# Interface mutations in a minibinder against an LprI-like protein

Target, a lysozyme inhibitor LprI-like N-terminal domain-containing protein from Pseudomonadota: MSFMRTSLLSLSLAFVLNSPSQAAEEPTEEQVVIIAKCVDEKGGGYPAMACFGEAMEQCIGSHYQNSHMIFCAVQEYMVWDQRLNTAYAEIMKHASTNVKASLKNAQRNWIKFRDDTCSANALIYEGGSNAPLAMSVCMGDQTAVRSLQLQQFLVEAGPH

Starting minibinder, 82 residues: MDYLKHLKELAEFLDRFIAEAEDPDSFLVKVKVVKRRALRTVAKAFEAGVDPETYKEMLEVLADFLRKVEDFEERVKEDQKK

The two are predicted to dock like this:
């Protein structure tokens, strides 16, 4: 299956995917660790809401230009999206058929709720350059809340 | 980390955002982001067990910070009335 020079094409693809121009599309390991450590220290649940923005703020540093802030807000959103999908997948592995079907419907409704909520939030700043930042921050915060809800759901419904 | 120094730096960013506000609605979102960071800085200082005198000074800086945020938010609301 793998030989060193199939690696030539695979290495080229991996190199392109890991290039600086591609790094903007995925959260960094540092950002993932910052959120994970914070959530663990808070013990999950409502206390872990104190972790919202930790990755974004690390990414921003002292650079508050709109385009950079938007990029960092998207990085924060992607960390929570990753955590949400991990929790959801774990629930789907272990929950009963009826729980899975109900949660699947809830997740579809939540996605629409999130998109509509964040669109409404962005419309507060309609016509300005700030609407993308408002949208991105909202997407991150909404996804973070849902991630924590699904993590708690997994605790109650998982293999334990 | 020097939590008091960091909080004072955030206060300086707030002052700059308020002074540079060409698009007031845009700066409301930025002000919210900096406010969240200021509150987190104080919370982290408490959790880290900084000495009580430093923590007291941080609360005084935070109170002034929050007053400036509130004043700015009021001015933006006044400007949006038509």

The site combined a hydrophobic surface (target M56, I60, Y64, M69, Y125, L133 and A134), acidic residues (E54, E57 and D141) and a polar stretch from G128 to N130. The binder met it mainly through helix 2, while helix 1 lay against target Y64. All structures and effects described here were predicted, and none was measured.

Each variant was made from and compared with the reference, the best design up to that point. Mutations always refer to the binder.

## V33M

The predicted verdict on V33M was that it destabilized binding. Binder V33 had rested against target M56 and M69, but the methionine variant could not be placed reliably. The longer side chain may have been too large for a space that suited valine. The starting design remained the reference.

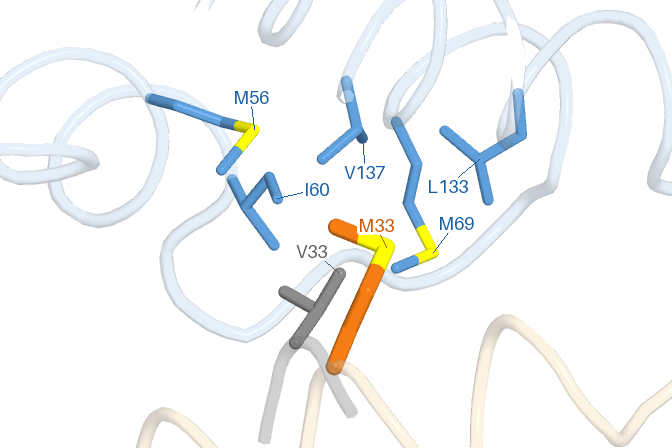
V33M beside target M56, I60 and M69, with the old side chain in gray, the new one in orange and target residues in blue. Each close-up shows one of several predicted models, with close polar atoms joined by dashes; the text counts only contacts that most of the models share.

## R36E

The binder was altered by R36E, and its modelled grip on the target loosened. Binder R36 had formed a salt bridge with target D141 and a hydrogen bond to the backbone of target F52. No dependable pose emerged for the variant, but a carboxylate near D141 would plausibly be repelled. R36 was retained.

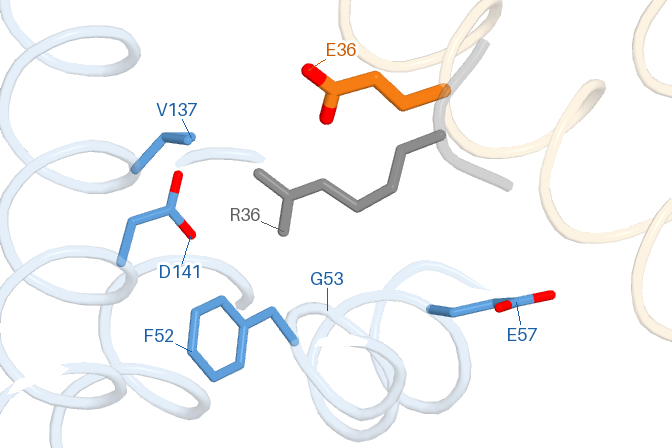
R36E with target F52, E57 and D141.

## V29L

V29L likely made a poorer binder than the reference. Binder V29 had nestled among target Y125, L133 and A134, and the contacts of leucine could not be established. Since both residues are hydrophobic, the inferred preference was for valine's smaller size or branching pattern. The mutation was dropped.

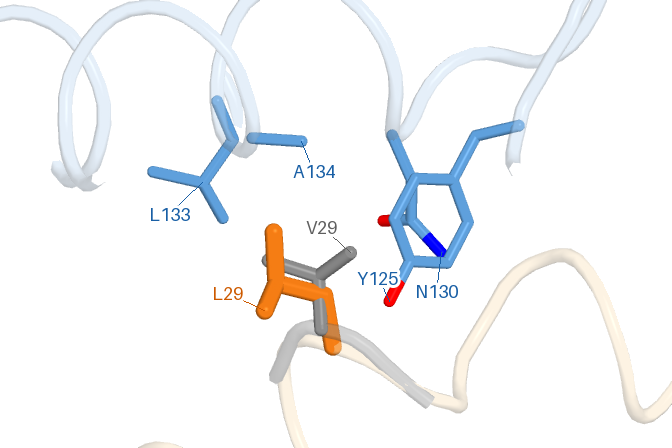
V29L among target Y125, L133 and A134.

## F13L/F17R

F13L/F17R amounted to a predicted setback. In binder helix 1, both phenylalanines had leaned on target Y64, and F13 also on target S62. The variant's placement was uncertain. Poorer nonpolar cover of Y64 was a possible cause, although the two mutations could not be judged separately. Neither was kept.

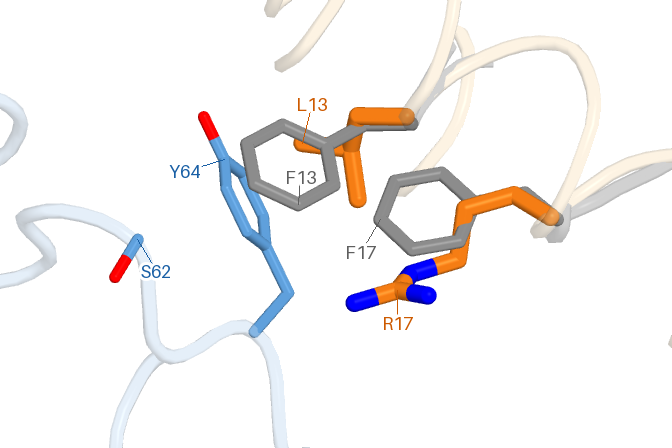
F13L/F17R laid onto the earlier design's pose, with target S62 and Y64.

## R37V/R40P

For R37V/R40P, the computed verdict was weaker binding. Binder R37 had touched target E57 and hydrogen-bonded to Y64 and the G61 backbone. Binder R40 had formed salt bridges with target E54 and E57 and hydrogen bonds to the A50 and F52 backbone.

The variant gave no trustworthy pose. Neither new side chain could supply those polar bonds, and proline may also have distorted helix 2. The reference stayed unchanged.

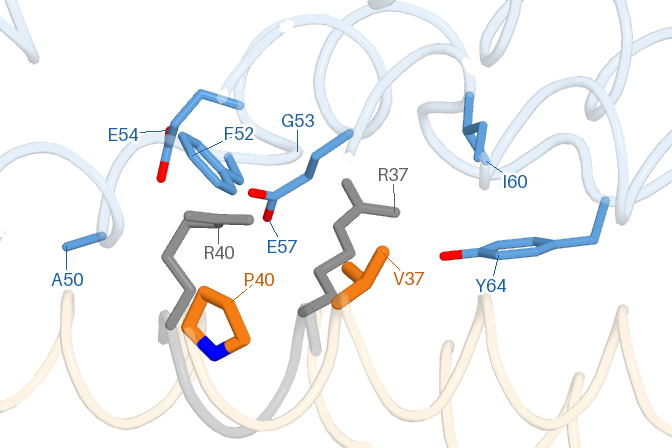
R37V/R40P with target A50, F52, E54, E57 and Y64.

## D23E

Altering the binder by D23E left its predicted grip about as it was. D23, in a binder loop, had only grazed target G128 and S129, and E23 made no lasting contact. Exchanging one acid for another at the rim apparently mattered little, and the mutation was not adopted.

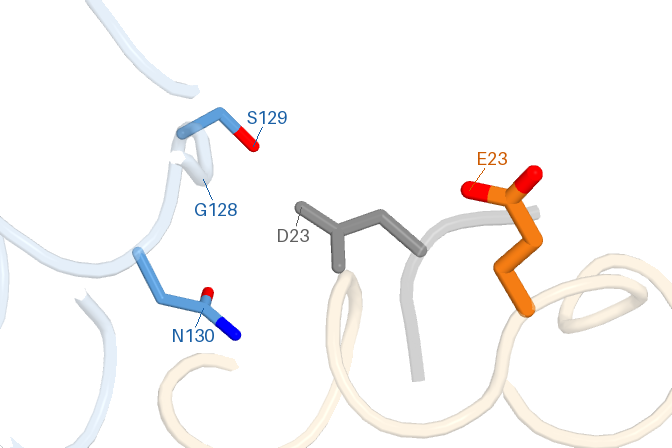
D23E near target G128, S129 and N130.

## D23E/R36G

With D23E/R36G, the design was expected to bind more poorly than the reference. No reliable pose was obtained. Because D23E alone had been neutral, R36G was the probable cause. Glycine removed the side chain that reached target F52 and D141, and it also tends to destabilize helices. The pair was discarded.

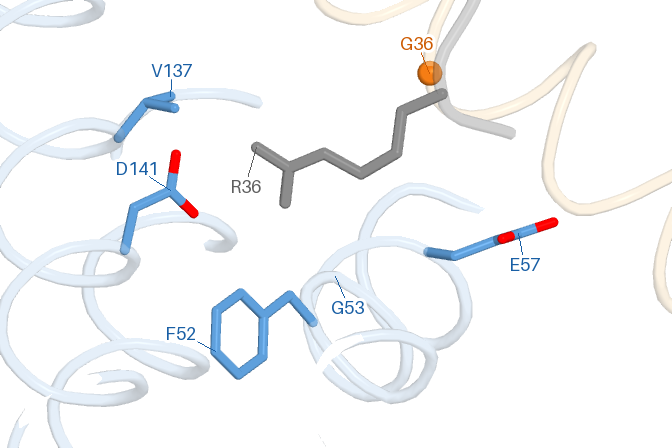
R36G with target F52, V137 and D141.

## D25L

D25L was a predicted improvement. Binder D25, early in helix 2, had hydrogen-bonded through its backbone to target N130. Leucine preserved that bond and added packing against target Y125, suggesting that a nonpolar side chain suited this aromatic neighbor better than an acid did. Elsewhere, binder R36 gained a salt bridge with target E57, and binder R37 gained packing against target G61. The D25L variant became the reference.

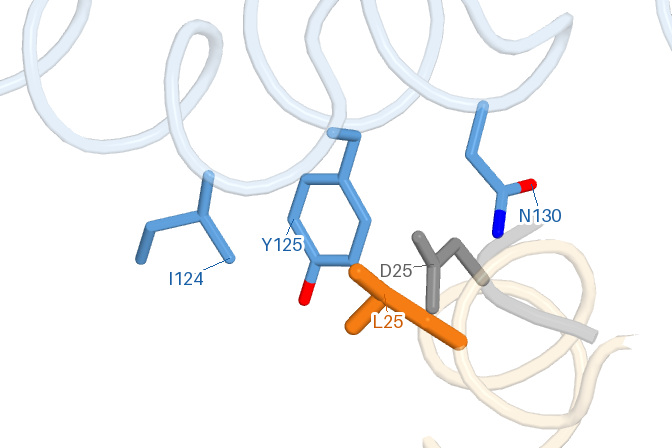
D25L beside target I124, Y125 and N130.

## V33E

The verdict on V33E was a large predicted loss of binding. Valine's packing against target M56 and M69 gave way to an arrangement that could not be resolved. Burying a charge between methionines would be costly, and together with V33M this pointed to a need for a compact, nonpolar residue. V33 was retained.

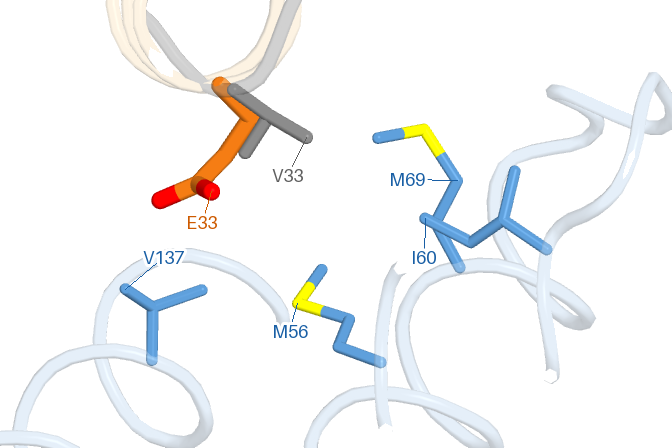
V33E with target M56, I60, M69 and V137.

## R37F

The R37F mutation tightened the binder's modelled grip. Arginine had lain against target E57 and G61, with hydrogen bonds to Y64 and the G61 backbone. Phenylalanine gave up those bonds and packed against target G53, M56, E57, I60 and Y64, so this largely nonpolar patch seemed better served by a ring.

Among other shifts, binder H6 gained a hydrogen bond to target E57, while binder R36 lost its bridge to that residue and binder L25 lost its packing against target Y125. R37F joined D25L in the reference.

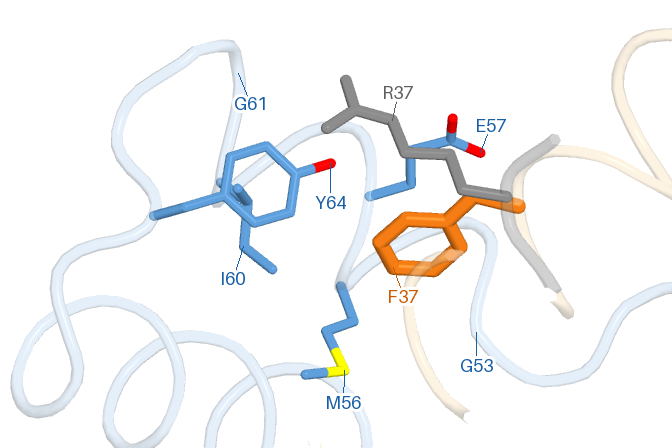
R37F among target M56, E57, I60 and Y64.

## F17D/E47H

F17D/E47H was predicted to give a poorer binder than the reference. Binder F17 had contacted target Y64, and binder E47 had formed a salt bridge with target K42. Neither replacement held a steady contact. Either loss could have explained the result, which came despite new hydrogen bonds from binder S26 to target S129 and N130. Both mutations were rejected.

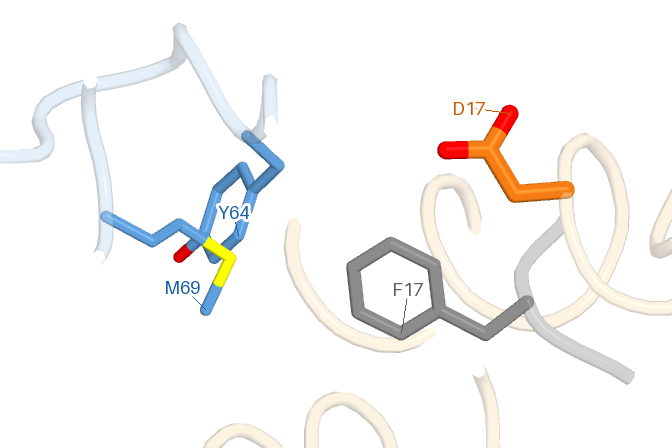
F17D near target Y64 and M69.

## V34I/R40P

V34I/R40P came out as a computed setback. Binder I34 met target Y64, as valine had. P40, however, only brushed target E54, whereas R40 had packed against it, bridged to E57 and hydrogen-bonded to the F52 and G53 backbone. These losses made proline the likelier cause, although it was never tested alone. The reference was kept.

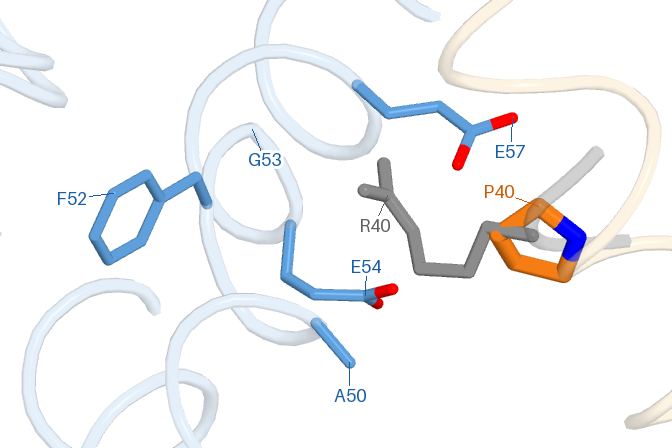
R40P with target F52, G53, E54 and E57.

## R36M

R36M was judged neutral for predicted binding. Methionine lost the salt bridge with target D141 but still lay against target F52. Among other changes, binder L25 and L28 gained packing against target Y125, while binder V33 lost contact with target M56. Set beside the glutamate and glycine variants, this suggested that a long, non-acidic side chain could suffice, at least in this reference. R36M was not carried forward.

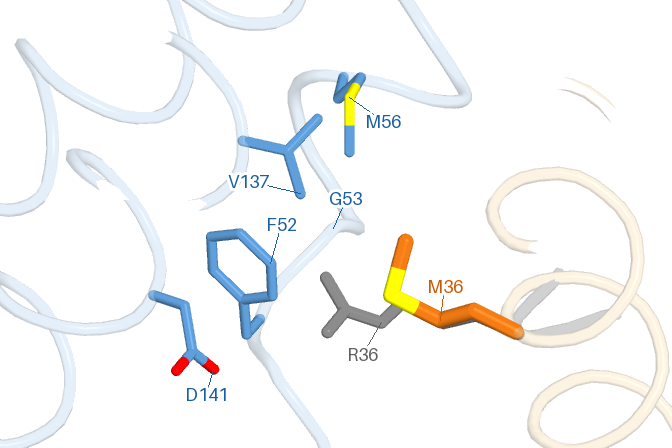
R36M beside target F52, M56 and D141.

## S26N/F27A

The binder was altered by S26N/F27A, and its predicted grip tightened greatly. Binder S26 had offered only a backbone hydrogen bond to target N130. N26 kept it, packed against target G128 and N130, and added hydrogen bonds to S129 and to the backbone of S129 and N130. Binder residue 27 scarcely reached target N130 either before or after, and binder L25 regained contact with target Y125.

The contacts suggested that the asparagine amide suited this polar stretch, but a benefit from removing the phenylalanine could not be excluded. Both mutations entered the reference.

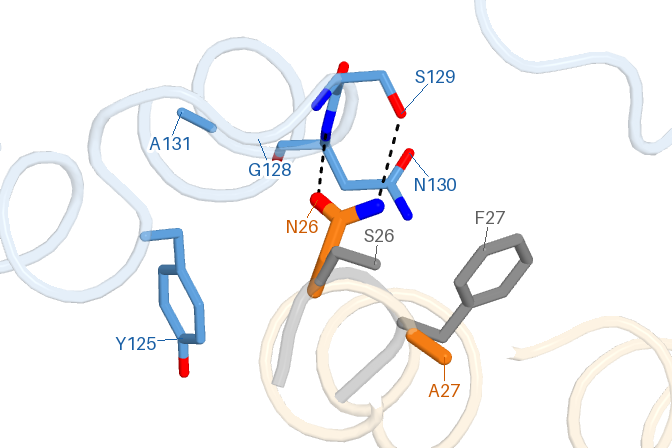
S26N/F27A with target Y125, G128, S129 and N130.

## F13V/F46K

With F13V/F46K, the design was expected to bind better than the reference. Binder V13 kept phenylalanine's contact with target Y64 but not with S62, and binder residue 46 had no stable target contact in either form. Binder F17 now reached target M69. Binder N26 exchanged a hydrogen bond to target S129 for bonds to N130 and the Y125 backbone, while binder K30 lost its bond to the target Y64 backbone.

The contacts at the mutated positions did not explain the gain, and neither mutation could be credited alone. Both were carried forward.

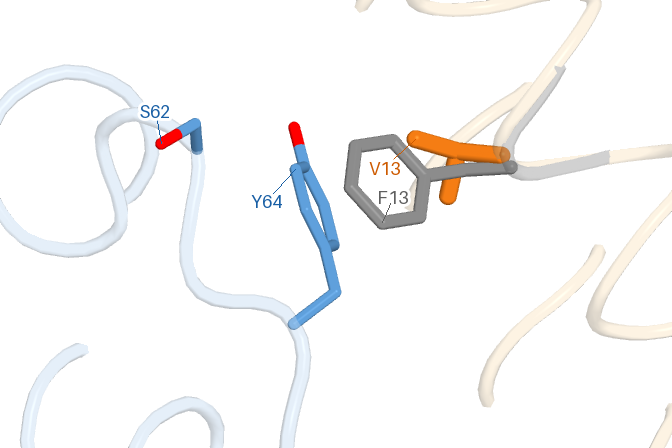
F13V beside target S62 and Y64.

## V13F/F37Y

V13F/F37Y was a predicted setback. Restoring binder F13 recovered the contact with target S62, while binder F17 lost target M69. Binder Y37 still packed against target E57, I60 and Y64 and added a hydrogen bond to the E57 backbone, but it no longer touched M56. The hydroxyl may have drawn the ring away from that methionine, although the reversion at position 13 could also have been responsible. Neither mutation was kept.

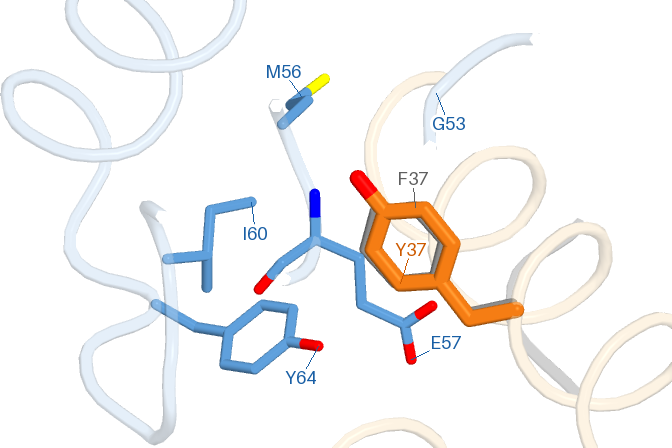
F37Y among target M56, E57, I60 and Y64.

## F13V/D25L/S26N/F27A/R37F/F46K

The best design overall carried F13V/D25L/S26N/F27A/R37F/F46K. It was predicted to bind far better than the starting design, and its interface was modelled with confidence.

Final sequence: MDYLKHLKELAEVLDRFIAEAEDPLNALVKVKVVKRFALRTVAKAKEAGVDPETYKEMLEVLADFLRKVEDFEERVKEDQKK

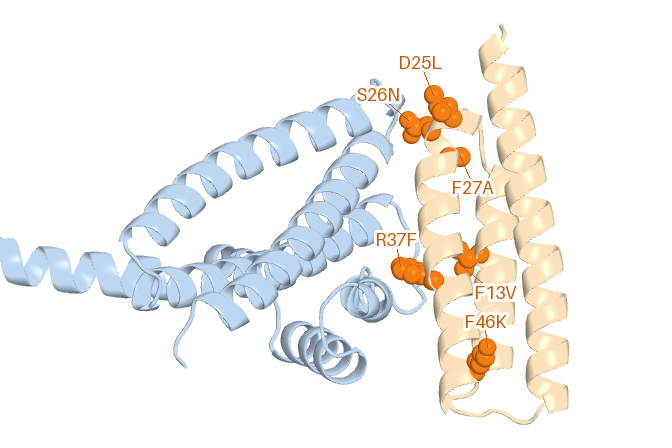
The whole final complex, with the target in pale blue, the binder in pale orange and side chains that differ from the start as orange spheres.

## What the predictions favored

The predictions favored a nonpolar center on binder helix 2. This meant compact valines at 29 (against target Y125, L133 and A134) and 33 (against target M56 and M69), with phenylalanine at 37 against target M56, I60 and Y64. Early in the helix, they favored leucine at 25 beside target Y125 and, tested only alongside A27, asparagine at 26 bonding to the backbone around target N130.

Farther along, binder R40, K44 and E47 complemented the charges of target E57, E54 and K42, respectively, although none was tested alone. Position 36 accepted arginine or methionine against target F52. On helix 1, binder V13 and F17 covered target Y64.

The predictions disfavored the larger side chains tried at 29 and 33, glutamate at 36 and especially glutamate at 33. Glycine at 36, proline at 40, charged residues at 17, and valine or tyrosine at 37 also appeared best avoided, though that evidence came only from paired mutations.